Client: The target is small ribosomal subunit protein bS6 from Chloroflexota: MREYELTFIVSPSGEEDQLQATIERVSRLVAGVEGEVTDVQPWGRRRLAYPIRHQRDGYFVTLRLRCRAQATAEIERALGLTEEVLRHLLVRWEAA

The starting nanobody, numbered sequentially like the target, is: EVQLVESGGGLVQAGGSLRLSCVASGITISDDILAWYRQPPGNERDWVATIRGGRTQYADSVKGRFTVSRDNAKNTLYLQMNSLEPEDTATYYCWDFDNNIWGQGTLVTVSS

This is the structural model for those sequences.
């Protein structure tokens, strides 16, 4: 078991509860590969760049999770198939 | 226009060092999550390092040899690469995660 930090951006274009529903879905994906989400840190709504016409926003969330190293590829694949997740970054978590 | 431009790649012998730069224009990157990725020839793009605020994170394969940093006054992300090995040969890309902007890459070739 290793610890990871997963940051992802949720589309603001769904229902107001889409953020919480997405966090729960991602948590279930992690549990599905016998992993565990140990911390959830929503950042709130942040501006996405590219102000050619309009600024766009997204909800940033960081999870700390524990899983086998082999499970990370499946987690990333499942996140890539999750429509409301615009992008993600999964990295090893290191204590300060 | 918004862009990230990498530089500093080149040919270096094993054991050597290089410092890569990624200069942002059209946006300010000081508060963003920034990362370096690399794509070895014929392979997929792999994560190398991430910087978020004062925190840095590294792939196991580069930990202890590579250092990511940024200079907010210059709007620039850096990757210091020491003790280079032939397996570090790749095109290196910078990525602004917050804005989903990639650079065009800079080639690093490490010869034995």
């Amino acid at each position: 078991m290793r610890e990871y930090e997963l940051t992802f951006i949720v589309s603001p274009s769904g229902e107001e509860d889409q953020l919480q529903a997405t966090i729960e879905r991602v948590s279930r994906l992690v549990a599905g590969v016998e992993g565990e989400v140990t911390d959830v840190q929503p950042w709130g709504r942040r501006r996405l760049a590219y102000p050619i016409r309009h600024q766009r926003d997204g909800y940033f969330v960081t999870l700390r999770l524990r899983c086998r190293a082999q499970a990370t590829a499946e987690i990333e694949r499942a996140l890539g198939l999750t429509e409301e997740v615009l992008r993600h970054l999964l990295v090893r978590w290191e204590a300060a | 226009e918004v862009q990230l431009v990498e530089s500093g790649g080149g040919l270096v012998q094993a054991g050597g060092s290089l410092r890569l730069s990624c200069v942002a224009s059209g946006i300010t990157i000081s508060d963003d999550i920034l990362a370096w990725y690399r794509q070895p020839p014929g392979n997929e793009r792999d994560w190398v390092a991430t910087i978020r605020g004062g925190r840095t994170q590294y792939a196991d394969s580069v930990k202890g040899r590579f250092t990511v940093s940024r200079d907010n006054a210059k709007n620039t992300l850096y990757l210091q690469m020491n003790s280079l090995e032939p397996e570090d040969t790749a095109t290196y890309y910078c990525w602004d995660f917050d804005n989903n902007i990639w650079g065009q890459g800079t080639l690093v070739t490490v010869s034995s």

Consultant: All the structures and binding effects here come from computation, not measurement.

Client: Does a variant with R to G at position 55, D to N at 98 and N to L at 100 bind less or more avidly than the starting design?

Consultant: Far less avidly, by prediction. In the parent, binder R55 in CDR2 forms a salt bridge with target E5, while in CDR3, D98 pairs with target R46 and N100 rests against target R87. The variant has no reliable pose, and the blame cannot be assigned to one mutation.

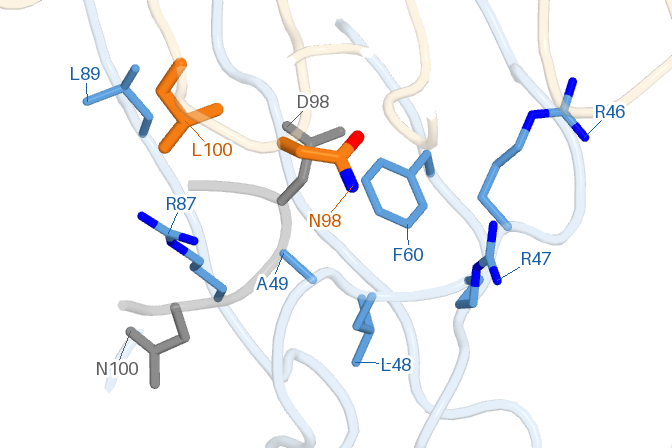
D to N at 98 and N to L at 100 near target R46 and R87, with old side chains gray, new ones orange and target residues blue. These views use one predicted model apiece and draw its polar contacts as dashes; the text counts only contacts that most of the models share.

Client: True or false: D to Y at position 98 changes binding very little.

Consultant: False; predicted binding deteriorates sharply, and no convincing pose emerges. Besides pairing with R46, the aspartate lies against target F60 and hydrogen-bonds through its backbone to target R87. A bulky ring may not fit there.

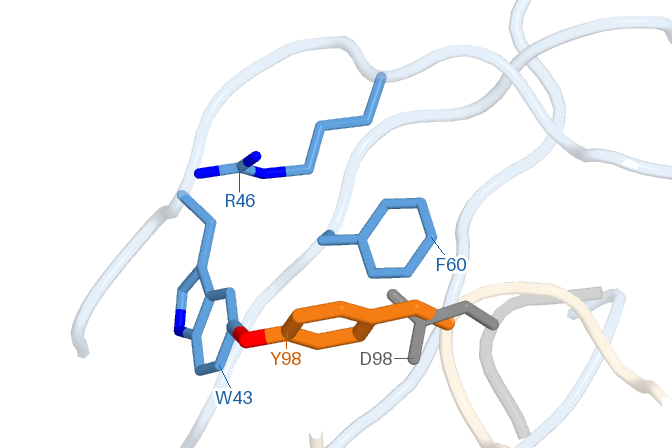
D to Y at 98, with target W43, R46 and F60.

Client: Does binding survive F to R at position 97 intact?

Consultant: No, it is predicted to weaken greatly. This CDR3 phenylalanine sits against target T7, I9, F60, R87, H88 and L89. Arginine yields no dependable pose, probably because it brings a charge into a largely nonpolar patch, beside another arginine.

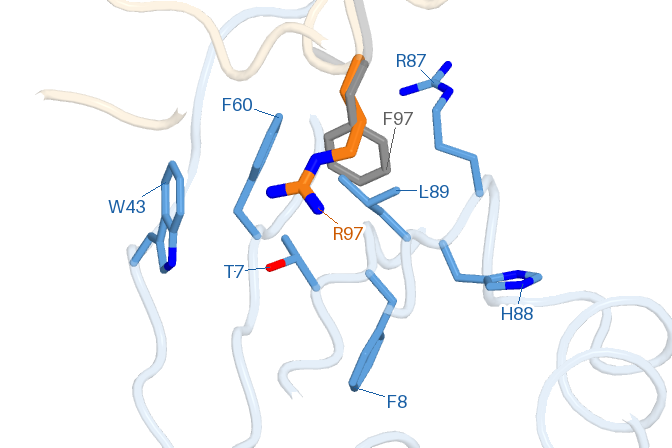
F to R at 97, overlaid on the parent's pose, with target T7, F60, R87 and L89.

Client: After D to N at position 98, N to D at 99 and N to D at 100, does the nanobody bind more or less avidly?

Consultant: More avidly, the predictions suggest, so this becomes the parent. Binder N98 gives up the R46 salt bridge but touches target W43 as well as F60. D99 keeps the hydrogen bond to target A49's backbone, D100 adds a salt bridge with target R87, and binder W95 reaches target L89. The new charge pair may help, but no mutation is isolated.

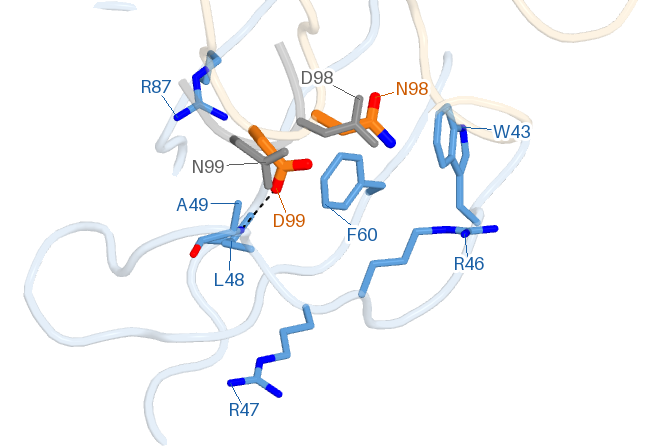
D to N at 98 and N to D at 99, with target W43, R46, A49 and F60.

Client: Is Y to R at position 58 harmful or helpful to the complex?

Consultant: Helpful in the model, and it is carried forward. The CDR2 tyrosine has no lasting target contact, whereas arginine makes a salt bridge and a backbone hydrogen bond with target E94. Binder K63 loses its own bridge to E94, but binder R55 gains a bond to that residue's backbone and binder W47 meets target R92. Arginine seems well placed to hold this acidic loop residue.

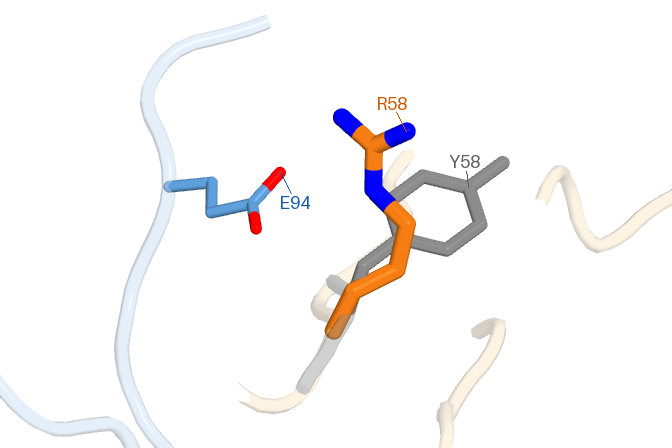
Y to R at 58, with target E94.

Client: True or false: the variant with I to L at position 27 binds less tightly than the parent.

Consultant: False; computed binding is roughly equal, and the parent stays. This CDR1 isoleucine only grazes target A49 and leucine makes no persistent contact, so little seems to be at stake.

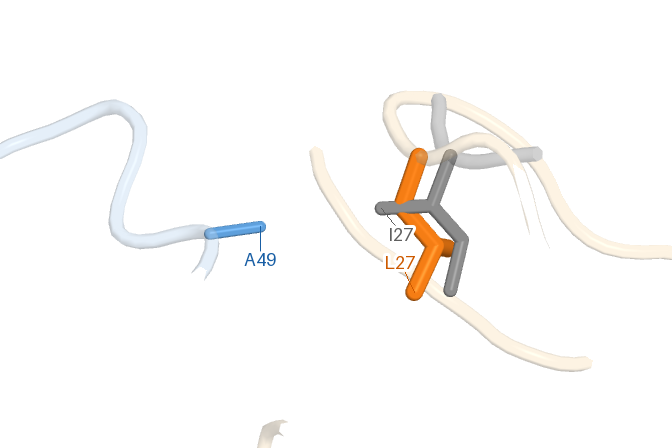
I to L at 27, with target A49.

Client: Can you tell me whether N to L at position 98 gives less or more avid binding?

Consultant: Much less avid, as modelled. Leucine keeps the contact with target F60 and the backbone bond to target R87, so local contacts don't explain the drop. Elsewhere, binder W47, R55 and W95 lose contacts with target R92, E94 and R87 respectively. Given the tyrosine result, position 98 may prefer something small and polar.

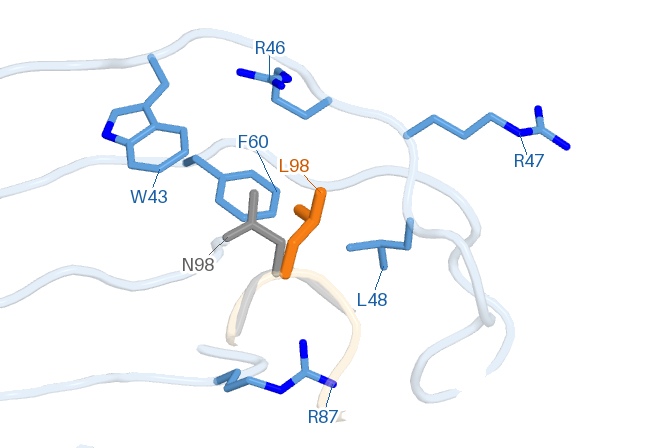
N to L at 98, with target W43, F60 and R87.

Client: True or false: Q to N at position 57 changes binding very little.

Consultant: False; predicted binding improves, making this the parent. The CDR2 glutamine leans on target V91, R92 and W93. Asparagine keeps the first two and adds hydrogen bonds to target E5 and the backbone of target E94, while binder R55 regains its bridge to E5. The shorter amide may fit this polar network better.

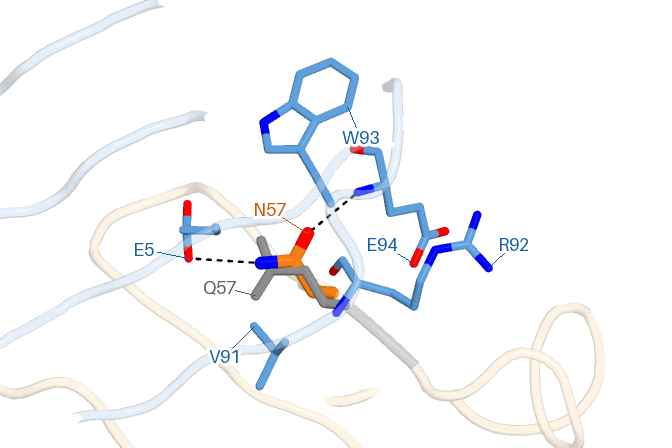
Q to N at 57, with target E5, V91, R92 and E94.

Client: Does binding survive R to D at position 52 intact?

Consultant: No, the model has it weakening severely, with no trustworthy pose. This CDR2 arginine pairs with target E5 and lies against target W43 and T62. Aspartate is shorter and would probably be repelled by E5.

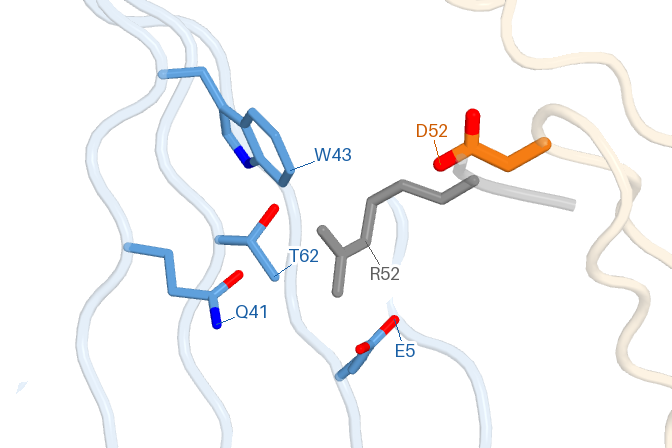
R to D at 52, with target E5, W43 and T62.

Client: After F to L at position 97, is binding more or less avid?

Consultant: Far less avid, it seems from the prediction, and the pose becomes uncertain. Leucine is still hydrophobic, so greasiness alone appears insufficient. The patch around target I9, F60 and L89 probably needs the ring's size and flat shape.

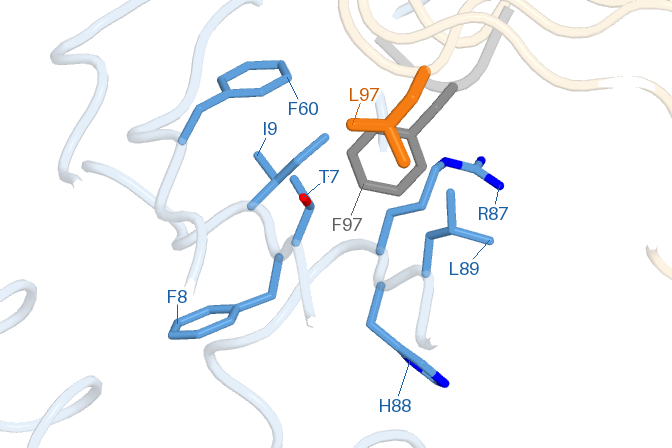
F to L at 97, with target T7, I9, F60 and L89.

Client: Is N to S at position 57 harmful or helpful?

Consultant: Neither; it is predicted to be roughly neutral, so asparagine stays. Serine drops the hydrogen bonds to target E5 and E94, but bonds to target R92's backbone and still touches E94. One small polar residue can apparently stand in for another here.

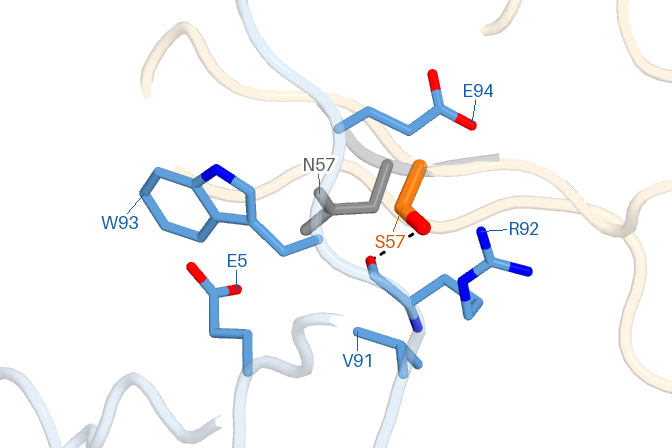
N to S at 57, with target E5, R92 and E94.

Client: True or false: a variant with T to Y at position 50, R to Y at 58 and I to M at 101 binds less tightly than the parent.

Consultant: True, much less tightly by prediction. In CDR2, the new tyrosine at 50 bonds to target E5 and presses on target L89 and V91, which threonine only brushes. However, binder N57 loses E5 and V91, and position 58 lets go of target E94. Methionine in CDR3 touches target Y50 just as isoleucine does. Losing R58 plausibly contributes, though the effects aren't separated.

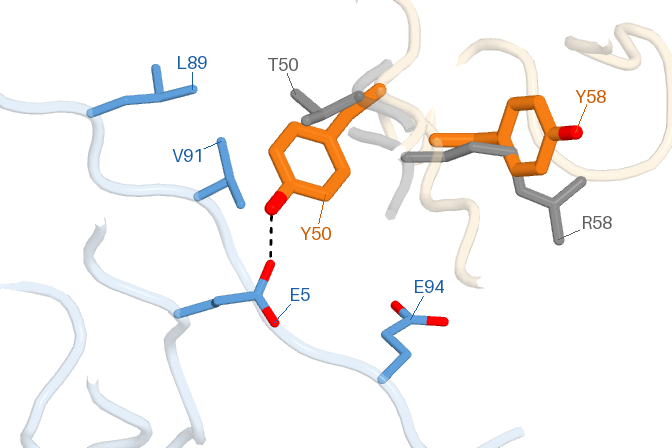
T to Y at 50 and R to Y at 58, with target E5, L89, V91 and E94.

Client: Does the variant with I to L at position 33 bind less or more avidly than the parent?

Consultant: Far more avidly in the model, and it becomes the parent. This CDR1 residue still meets target T7 and W43, and now reaches target L89 too. Binder N57 picks up target W93 and binder N98 picks up W43, although binder R52 loses target E5 and T62. Leucine branches farther from the backbone, which may suit this strand surface better.

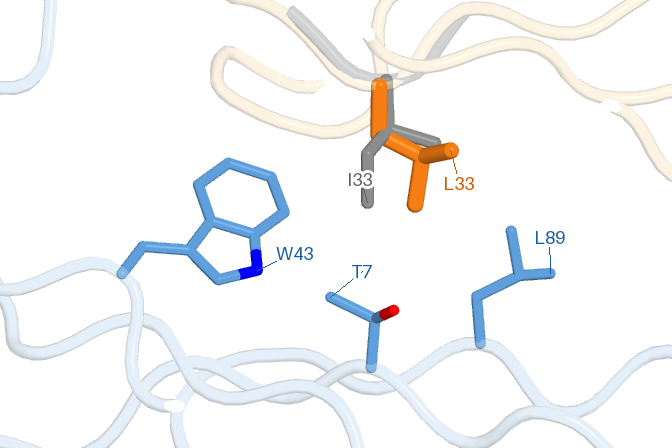
I to L at 33, with target T7, W43 and L89.

Client: True or false: combining N to L at position 57, R to Y at 58 and N to D at 98 changes binding very little.

Consultant: False; computed binding deteriorates greatly. Binder D98 recovers its salt bridge with target R46, and binder D32 adds another. But leucine loses the hydrogen bonds to target E5 and E94, tyrosine releases E94, and binder D60 ends up near that like charge. The losses around E94 may outweigh the new pairs.

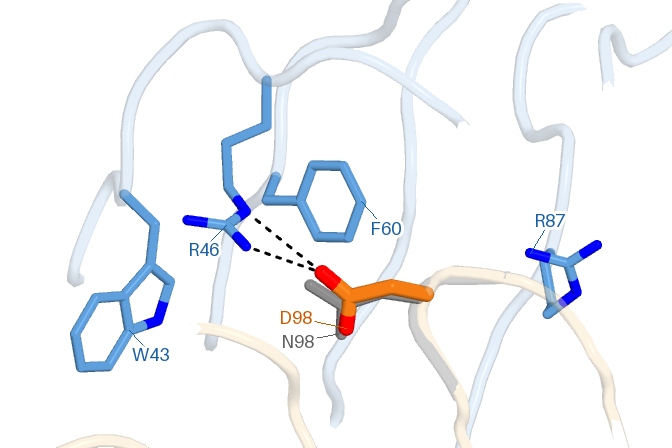
N to D at 98, with target W43, R46, F60 and R87.

Client: Does binding survive D to Q at position 31, R to A at 58 and F to L at 97 intact?

Consultant: No, it is expected to weaken drastically, with no credible pose. Binder D31 in CDR1 only skims target W43 and R46, whereas R58 holds target E94 and F97 covers the nonpolar patch. Leucine at 97 was very damaging alone, so it could account for this.

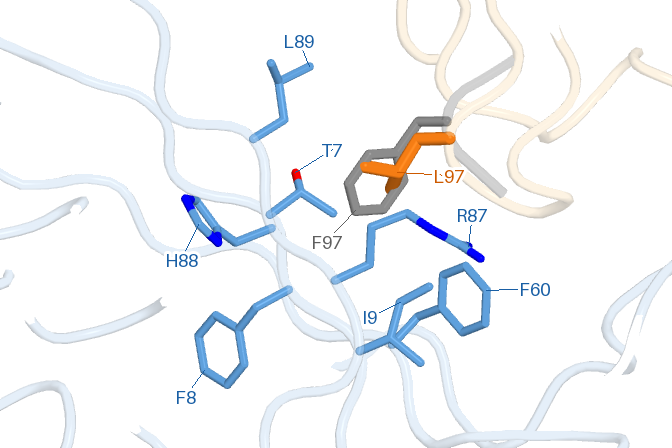
F to L at 97, with target I9, F60, H88 and L89.

Client: After R to Y at position 58 alone, is binding more or less avid?

Consultant: Less avid, the model suggests. Tyrosine merely brushes target R92 and gives up both links to target E94. Binder R55 and N57 also lose their bonds to E94's backbone, and a renewed salt bridge from binder K63 apparently cannot compensate. The drop is smaller than with the accompanying mutations at 57 and 98, so that pair probably adds harm.

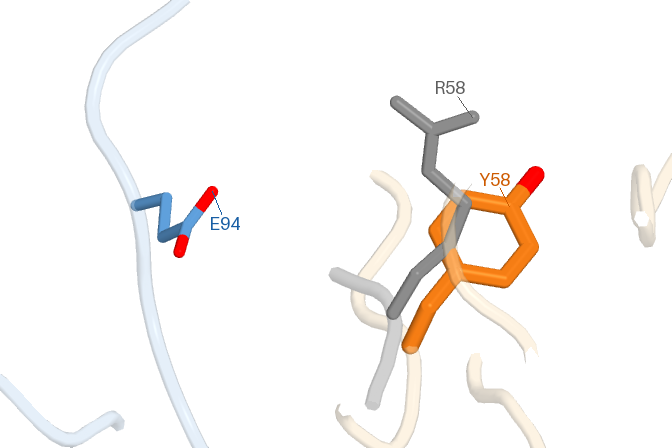
R to Y at 58, with target E94.

Client: Is R to K at position 55 harmful or helpful?

Consultant: Neither; it is roughly neutral in the predictions, and arginine stays. Lysine loses the salt bridge with target E5 but keeps the contact with target W93 and the bond to target E94's backbone. That bridge therefore looks dispensable.

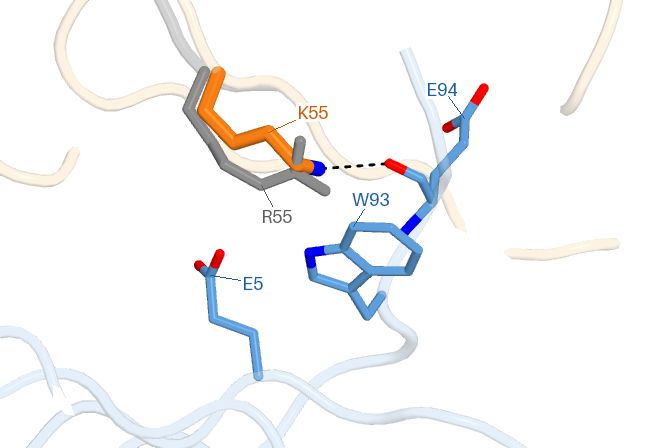
R to K at 55, with target E5, W93 and E94.

Client: True or false: the variant with D to E at position 99 binds less tightly than the parent.

Consultant: False; modelled binding is roughly equal, so the parent is kept. Glutamate retains the contacts with target A49 and extends to target L48 and the backbone of target Y50. The extra contacts bring no evident gain, perhaps because a longer side chain costs more to hold still.

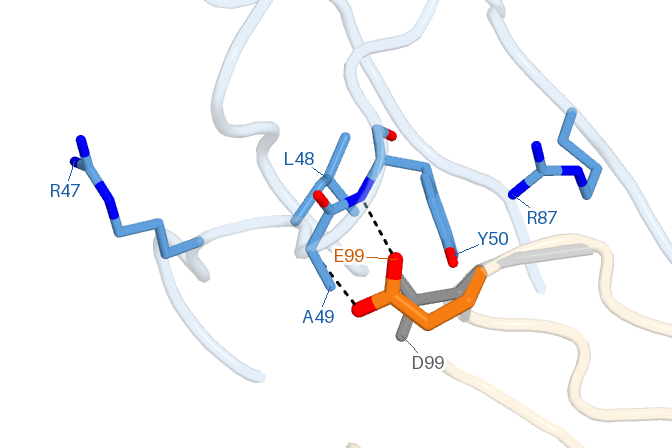
D to E at 99, with target L48, A49 and Y50.

Client: Which design comes out best overall?

Consultant: The one carrying L33, N57, R58, N98, D99 and D100, which has a confident modelled interface and is predicted to bind far better than the start: EVQLVESGGGLVQAGGSLRLSCVASGITISDDLLAWYRQPPGNERDWVATIRGGRTNRADSVKGRFTVSRDNAKNTLYLQMNSLEPEDTATYYCWDFNDDIWGQGTLVTVSS

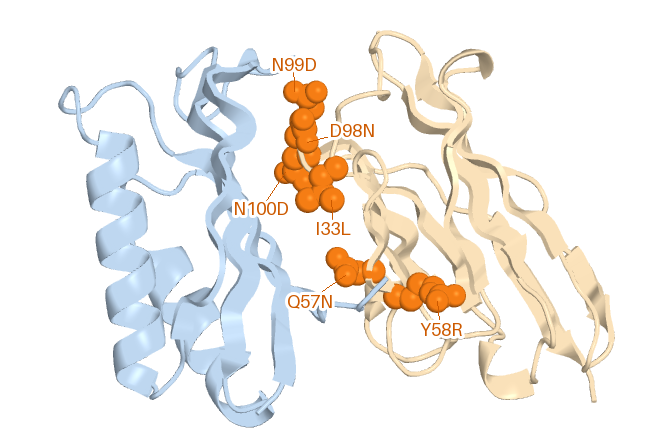
The final complex, with the target pale blue, the binder pale orange and side chains that differ from the start as orange spheres.

Client: What does this target want from a binder?

Consultant: The predictions favor a nonpolar center with polar contacts around it. Phenylalanine at binder position 97 covers the strand surface around target T7, I9, F60 and L89, and leucine at 33 spans target T7, W43 and L89. In CDR2, they favor arginine at 58 for target E94, a small polar residue at 57, arginine or lysine at 55, and keeping arginine at 52 against target W43. In CDR3, they favor asparagine at 98, an acid at 99 beside target A49 and aspartate at 100 facing target R87, although those arrive as a group.

They argue against leucine or arginine at 97, tyrosine or leucine at 98, aspartate at 52 and tyrosine at 58. Extra contacts alone do not ensure better predicted binding, particularly when the hold on target E94 is lost.